# A nanobody at the surface of toxin Doc

The starting design is a 118-residue nanobody (VHH) against toxin Doc from Actinomycetes.

Target: MIYLTTEDVIRINGLQLGGSPAVRDVGLVASAVARPATVAFGVEAYPAVDHKAAALLHSIVCNHPFVDGNKRTGWVACEAFLLANGYRTSLSDDDAFDLVIRTATTCSDIEVGDIAAALHVR

Starting nanobody: EVQLVESGGGLVQPGGSLTLSCAASGSTFGIEVMAWYRQAPGKKRELVAGINRVGVTNYMDSVKGRFTISRDNAKNSVYLQMNSLRAEDTAVYYCAALSYGGYLKAYWGQGTLVTVSS

A model of the two together, with the target as the first chain:
Amino acid sequence: MIYLTTEDVIRINGLQLGGSPAVRDVGLVASAVARPATVAFGVEAYPAVDHKAAALLHSIVCNHPFVDGNKRTGWVACEAFLLANGYRTSLSDDDAFDLVIRTATTCSDIEVGDIAAALHVR
Amino acid sequence: EVQLVESGGGLVQPGGSLTLSCAASGSTFGIEVMAWYRQAPGKKRELVAGINRVGVTNYMDSVKGRFTISRDNAKNSVYLQMNSLRAEDTAVYYCAALSYGGYLKAYWGQGTLVTVSS
């Protein structure tokens, strides 16, 4: 499993903003990229690749590590993670937008498992 | 912040059963892994069982087949069904949760006493 680094996600944010990244809290970026690989209490928190991608998306969109572009950065980071591991989402651009908006507007209620199922990873 | 409150402890005879509950409140959206620990007098706190959000579990060897961890994600609650209790199960039982609602943090409850005695 290939995981994104803090630097990867910061670079993605810069690209979404047209050049310069707008980091609000680098610790929240680091937390987001660490989340997919977490093992705690003797269990892997996210054993499946779609859950790993969903956790990354959820943390970036909901914890707001950037001043701007959290939704776009979260989506592109999620896609980059999947592609780096030989996977992709089958979502259209419109369905991806709807998923990201639903995630952002229901952060405290949406389950990582619901995001994972909606990603349609293949 | 997350608050964890355990309940269900008490006095029970050997061979008996008891169900522990732990409810999480506060900023619970990031709670992904929950666990039960226990600490007997004069011993180190030890992991009893853990469970992730999709129901994958881990148990210490001495409780396998006797204890069952489960969770209700909608209620942000974790349970420990303890069957065939033995004197060596006497301990204070603690609920633990790992949260990603911001930075990675572990939270602990105050504990509930289980006494297994004739």
């Amino acid at each position: 499993m290939i995981y994104l680094t803090t630097e990867d996600v910061i670079r993605i944010n810069g690209l979404q903003l047209g050049g310069s990244p707008a980091v609000r809290d680098v610790g929240l970026v680091a937390s987001a990229v660490a989340r997919p690989a977490t093992v705690a209490f003797g269990v892997e928190a996210y054993p499946a690749v779609d859950h790993k991608a969903a956790a990354l998306l959820h943390s970036i969109v909901c914890n707001h590590p950037f001043v701007d572009g959290n939704k776009r950065t979260g989506w592109v980071a999620c896609e980059a993670f999947l592609l780096a591991n030989g996977y992709r989402t089958s979502l259209s651009d419109d369905d991806a937008f709807d998923l990201v908006i639903r995630t952002a507007t229901t952060c405290s209620d949406i389950e990582v498992g619901d995001i994972a199922a909606a990603l349609h990873v293949r | 912040e997350v608050q964890l409150v355990e309940s269900g402890g008490g006095l029970v005879q050997p061979g008996g059963s008891l169900t522990l509950s732990c409810a999480a409140s506060g900023s619970t959206f990031g709670i992904e892994v929950m666990a039960w620990y226990r600490q007997a007098p004069g011993k180190k706190r030890e992991l009893v069982a853990g469970i992730n959000r999709v129901g994958v579990t881990n148990y210490m060897d001495s409780v396998k087949g006797r204890f069952t961890i489960s969770r209700d994600n909608a209620k942000n609650s974790v349970y420990l069904q303890m069957n065939s209790l033995r004197a060596e199960d006497t301990a204070v039982y603690y609920c633990a949760a790992l949260s990603y609602g911001g930075y990675l943090k572990a939270y602990w409850g105050q504990g509930t006493l289980v006494t297994v005695s004739s």

All structures and binding effects here are computed from modelled complexes, not measured. Numbering runs sequentially along each chain rather than by an antibody scheme. Target residues are labelled Doc, and all others belong to the nanobody.

Val33, Ala35, Tyr37, Leu47, Ala96 and Leu98 form a pocket around Doc Phe41. CDR2 follows the target loop from Doc Gly42 to Ala45, while CDR3 reaches the helices bearing Doc Leu28, Ser31 and Asn63. Salt bridges join Glu32 to Doc Arg35 and Arg53 to Doc Glu111.

## CDR2 and the CDR3 tip

Asn52Tyr replaces a residue that lies against Doc Val43 and Ala45 and hydrogen-bonds to the backbone of Doc Glu44. Predicted affinity decreases sharply relative to the starting design, which is the template, or best design so far. No reliable pose emerges, probably because the ring is too large to preserve this close backbone contact.

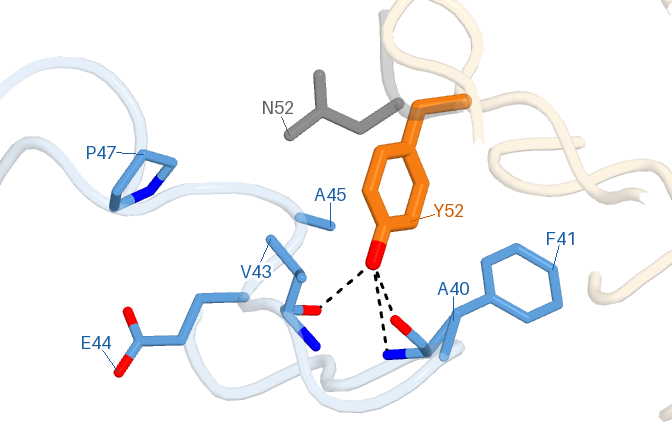
Asn52Tyr near Doc Val43, Glu44 and Ala45, with the old side chain gray, the new one orange and the target blue. Here and below, any dashes link polar atoms that lie close in one sampled model; the discussion ignores those that don't recur across predictions.

Asn52Arg/Leu104Ile changes the same asparagine, plus a leucine that grazes Doc Ser31. The pair is predicted to be strongly deleterious. Its placement is uncertain and neither mutation is isolated, but both variants at position 52 suggest a need for a compact polar group.

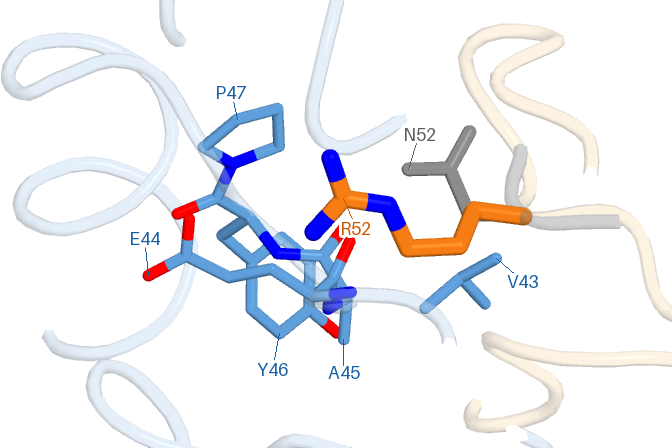
Asn52Arg, laid onto the template's pose, beside Doc Val43 to Pro47.

In Ile51Phe/Gly102Leu, the original isoleucine brushes Doc Val43, and the glycine backbone hydrogen-bonds to Doc Ser31 and Asn63. Predicted affinity is much lower. Without a dependable pose, the cause stays open: phenylalanine may disturb the base of CDR2, or leucine may suit a partly polar site poorly.

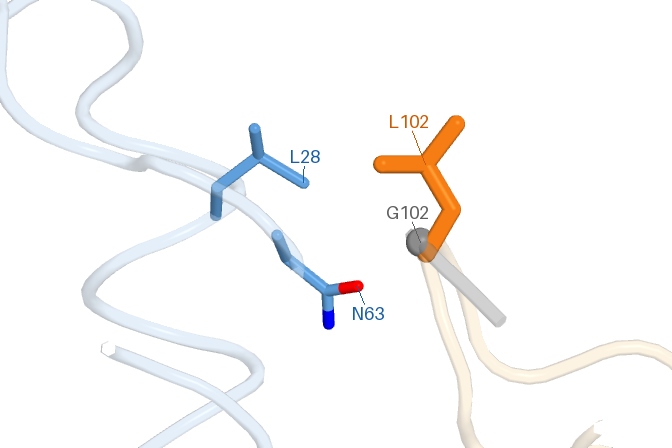
Gly102Leu with Doc Leu28 and Asn63.

## The CDR1 salt bridge

Glu32Trp exchanges the carboxylate that pairs with Doc Arg35, on a residue that also rests against Doc Tyr46 and hydrogen-bonds to it. Predicted affinity decreases greatly. The complex cannot be modelled with confidence, plausibly because the indole adds bulk while removing the complementary charge.

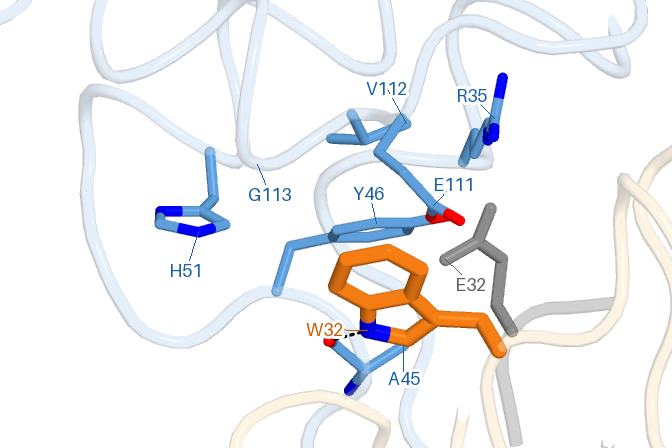
Glu32Trp among Doc Arg35, Tyr46 and His51.

Glu32Ile offers the same partners, Doc Arg35 and Tyr46, a branched aliphatic group. It is predicted to be deleterious, though less severely. The pose is again uncertain. Isoleucine may fit more easily than tryptophan, but neither can make the salt bridge.

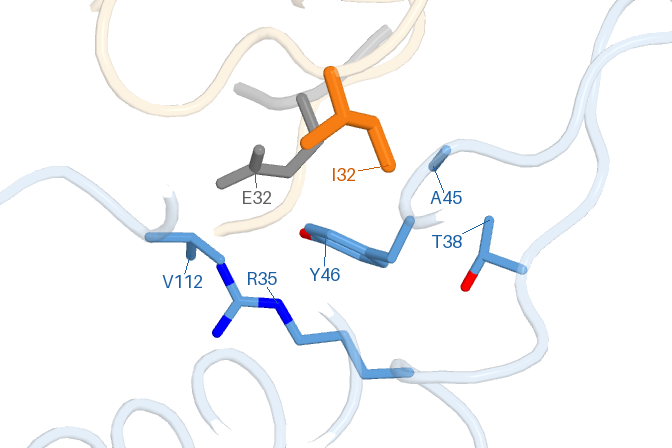
Glu32Ile near Doc Arg35, Thr38 and Tyr46.

## CDR3 and the interface rim

Gly102Gln adds a side chain where only backbone meets Doc Ser31 and Asn63. Predicted affinity increases, and this variant becomes the template. Gln102 keeps the backbone bond to Doc Ser31 and now lies against Doc Leu28 and Asn63. Its methylenes and amide probably suit this mixed surface. Elsewhere, Val54 meets Doc Pro47, and Tyr100 trades a backbone bond to Doc Asn63 for bonds to Doc Ser31. Phe29 leaves Doc His58, and Tyr103 loses its bond to Doc Asp25.

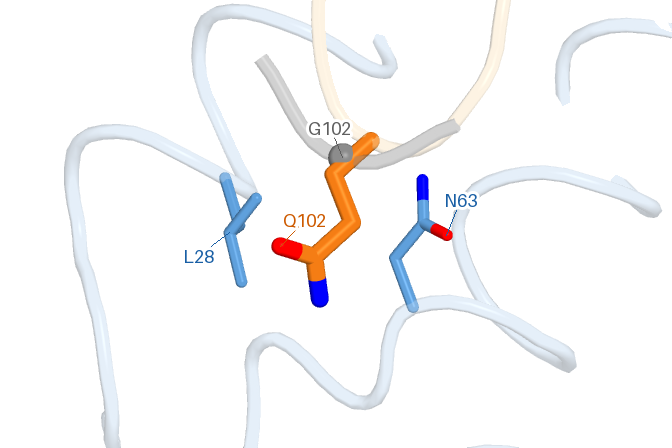
Gly102Gln with Doc Leu28 and Asn63.

Phe29Leu/Asn58Phe alters residues touching Doc Ser108 and Gly42, respectively. The pair is predicted to be beneficial and is carried forward. Leu29 contacts Doc Asp109 and Glu111, Phe58 covers Doc Gly42, and Tyr100 shifts its hydrogen bonding from Doc Ser31 to Doc Thr38. A ring may lie well on glycine's exposed backbone, although either mutation could supply the gain.

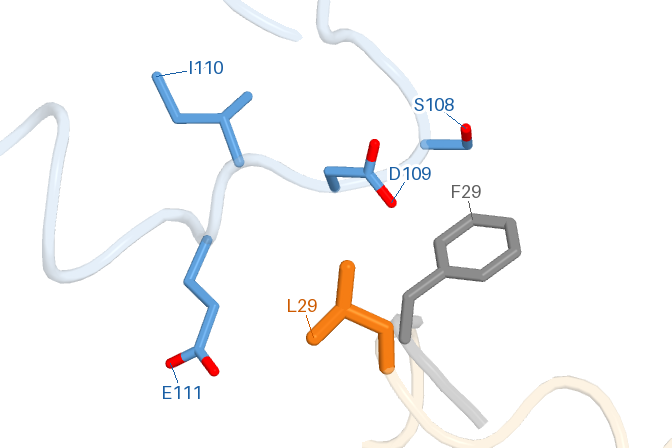
Phe29Leu beside Doc Ser108 to Glu111.

Gly101Leu/Tyr103Trp enlarges a glycine that just reaches Doc Asn63 and a tyrosine lying across Doc Gly27, Leu28 and Ser31. Predicted affinity is far lower. Leu101 adds little contact, Trp103 retains only Doc Gly27 and Leu28, and Tyr100 moves from Doc Thr38 back to Doc Ser31. The added bulk, or the loss of glycine's flexibility, may reshape CDR3.

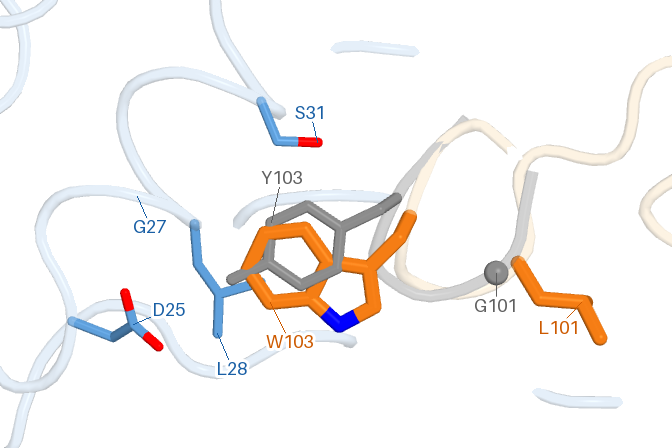
Gly101Leu/Tyr103Trp near Doc Asp25, Gly27, Leu28 and Ser31.

Gly50Phe/Gln102Tyr puts rings in place of a glycine skimming Doc Phe41 and Val43 and the glutamine at Doc Leu28, Ser31 and Asn63. This is predicted to be highly deleterious. No trustworthy pose results, and crowding at either site could be responsible.

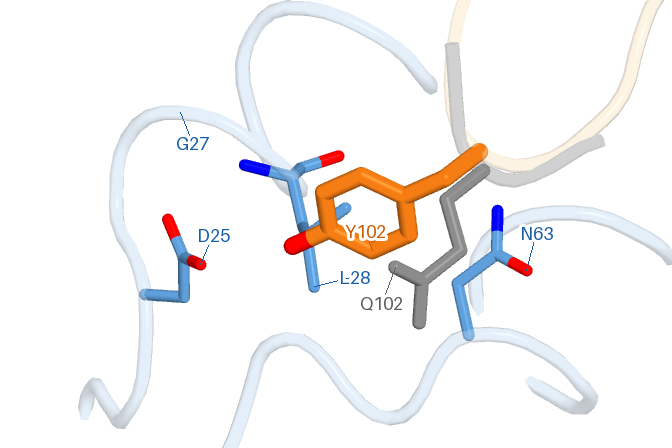
Gln102Tyr, laid onto the template's pose, near Doc Asp25, Gly27, Leu28 and Asn63.

## CDR2 beside Doc Pro47

Val56Ile lengthens a side chain in marginal contact with Doc Val43 and Pro47. It is predicted to be neutral, so the template keeps valine. Ile56 settles against Doc Pro47, but apparently buries too little extra surface to matter.

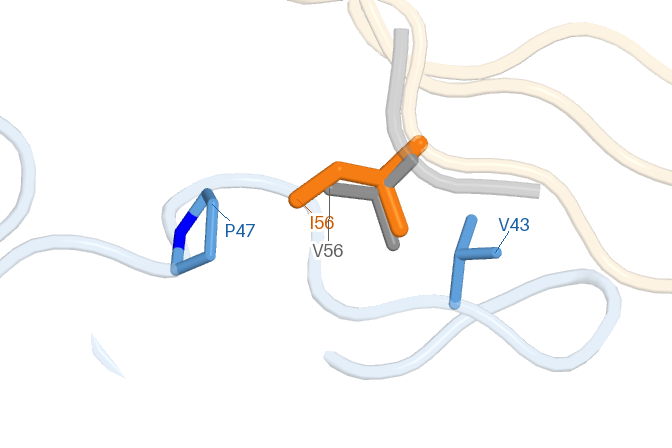
Val56Ile with Doc Val43 and Pro47.

Val56Pro/Thr57Val changes that valine and a threonine at the edge of Doc Val43. Predicted affinity decreases steeply. Pro56 meets Doc Pro47 and Val57 remains peripheral, so the contacts do not explain the loss. Proline's rigidity or the missing hydroxyl may alter CDR2.

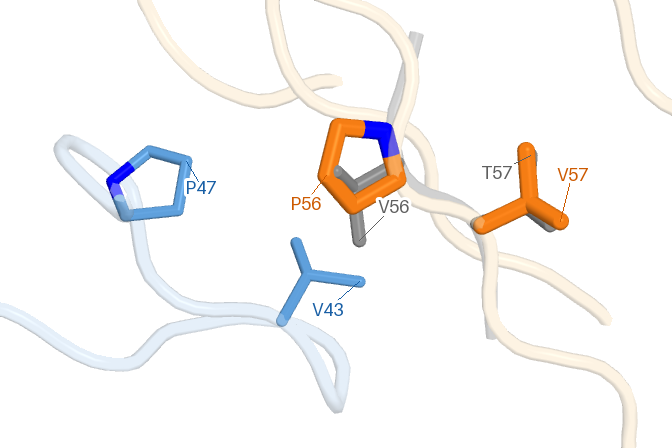
Val56Pro/Thr57Val with Doc Val43 and Pro47.

## The Doc Phe41 pocket and its surroundings

Leu29Phe/Leu98Ala reverts the residue beside Doc Asp109 and Glu111 and shortens one touching Doc Ala40 and Phe41. Predicted affinity is higher, making this the template. Phe29 contacts Doc Ser108 and Asp109, Ala98 still meets Doc Phe41, and Asn52 and Val56 close onto Doc Val43. A smaller pocket wall may let the target loop seat better, though the two mutations are not tested separately.

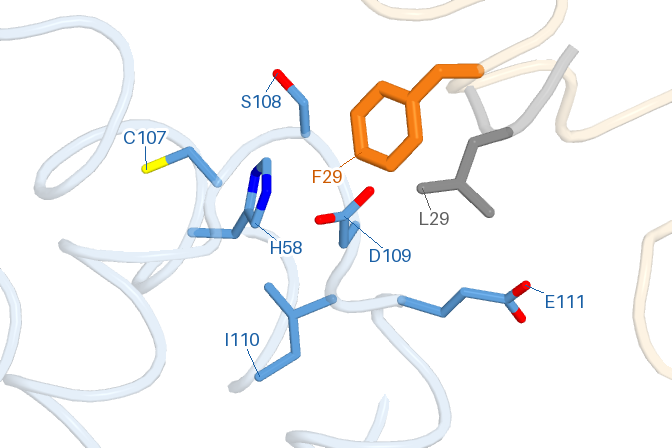
Leu29Phe near Doc His58, Ser108, Asp109 and Glu111.

Gly50Ile/Tyr100Trp replaces the glycine bordering Doc Phe41 and Val43, and a tyrosine that rests on Doc Arg35 and Thr38, hydrogen-bonding to the latter. The combination is predicted to be strongly deleterious. Both new side chains contact those same neighbours, but the hydrogen bond disappears, as does the Glu32 salt bridge. Leu47 also loses Doc Phe41, and Val56 loses Doc Val43. Extra bulk seems to displace established contacts.

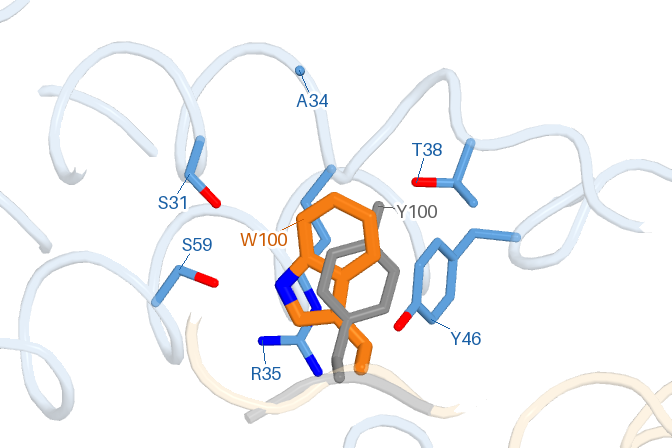
Tyr100Trp among Doc Ser31, Arg35, Thr38 and Tyr46.

Tyr100His/Tyr103Gln substitutes two tyrosines, one on Doc Arg35 and Thr38, the other on Doc Gly27, Leu28 and Ser31. Predicted affinity decreases. His100 keeps only Doc Arg35, and Gln103 scarcely reaches Doc Ser31, suggesting that these smaller side chains cover the helix less well.

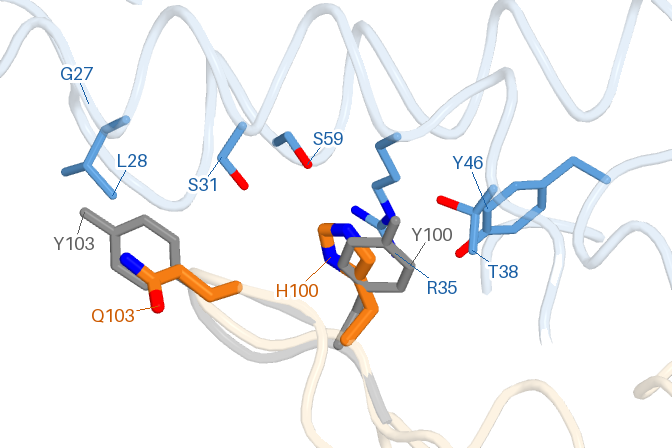
Tyr100His/Tyr103Gln near Doc Gly27, Leu28, Ser31, Arg35 and Thr38.

Ala96Leu enlarges a residue directly against Doc Phe41. Predicted affinity is much lower. The nanobody has no well-defined placement, most likely because leucine occupies space the target's ring needs.

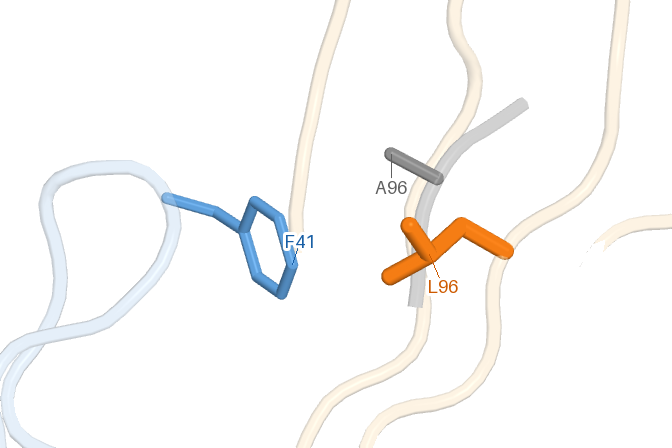
Ala96Leu beside Doc Phe41.

Val54Met/Phe58Thr changes residues resting on Doc Pro47 and Gly42, respectively. The pair is predicted to be neutral and is not kept. Both contacts persist, Met54 adds Doc His51, Thr58 adds Doc Val43, and Tyr100 bonds to the backbone of Doc Ser31. Position 58 may not need a ring, or the two effects may cancel.

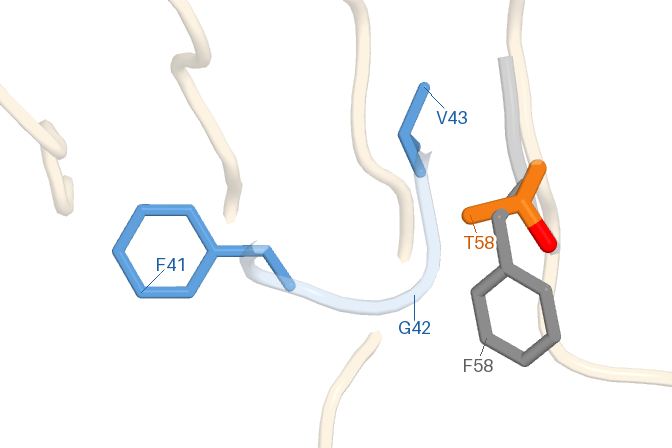
Phe58Thr with Doc Phe41, Gly42 and Val43.

## The whole interface

The best design carries Asn58Phe/Leu98Ala/Gly102Gln. Its interface is modelled with confidence, and its predicted affinity is far higher than that of the start.

Final nanobody: EVQLVESGGGLVQPGGSLTLSCAASGSTFGIEVMAWYRQAPGKKRELVAGINRVGVTFYMDSVKGRFTISRDNAKNSVYLQMNSLRAEDTAVYYCAAASYGQYLKAYWGQGTLVTVSS

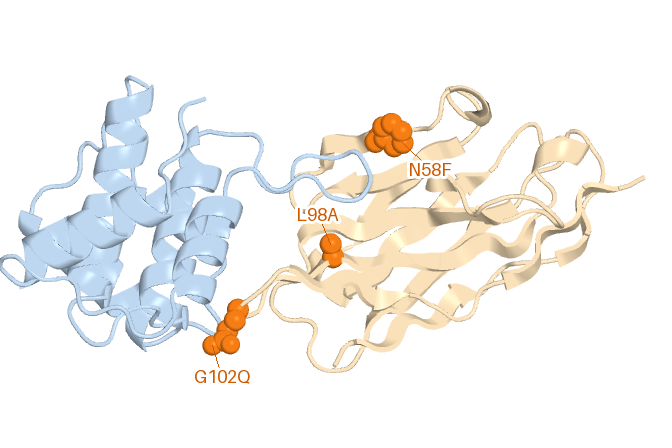
The final complex, with Doc pale blue, the nanobody pale orange and side chains that differ from the start as orange spheres.

The predictions favor a roomy hydrophobic pocket for Doc Phe41, lined by Val33, Tyr37 and Leu47, with small residues at 35, 50, 96 and 98. Around it they favor specific polar partners: an acid at 32 for Doc Arg35 and Tyr46, and a compact amide at 52 for the Doc Glu44 backbone. Arg53 pairs with Doc Glu111 but is never varied.

Along the helices, the preferred CDR3 has tyrosines at 100 and 103 and a flexible, polar glutamine at 102. Rim positions 29, 54, 56 and 58 appear more tolerant.

The predictions argue against hydrophobic replacements at 32 and added bulk at 52 or 96. On the weaker evidence of paired mutations, they also disfavor enlarging Gly50 or Gly101, leucine or tyrosine at 102, and proline at 56.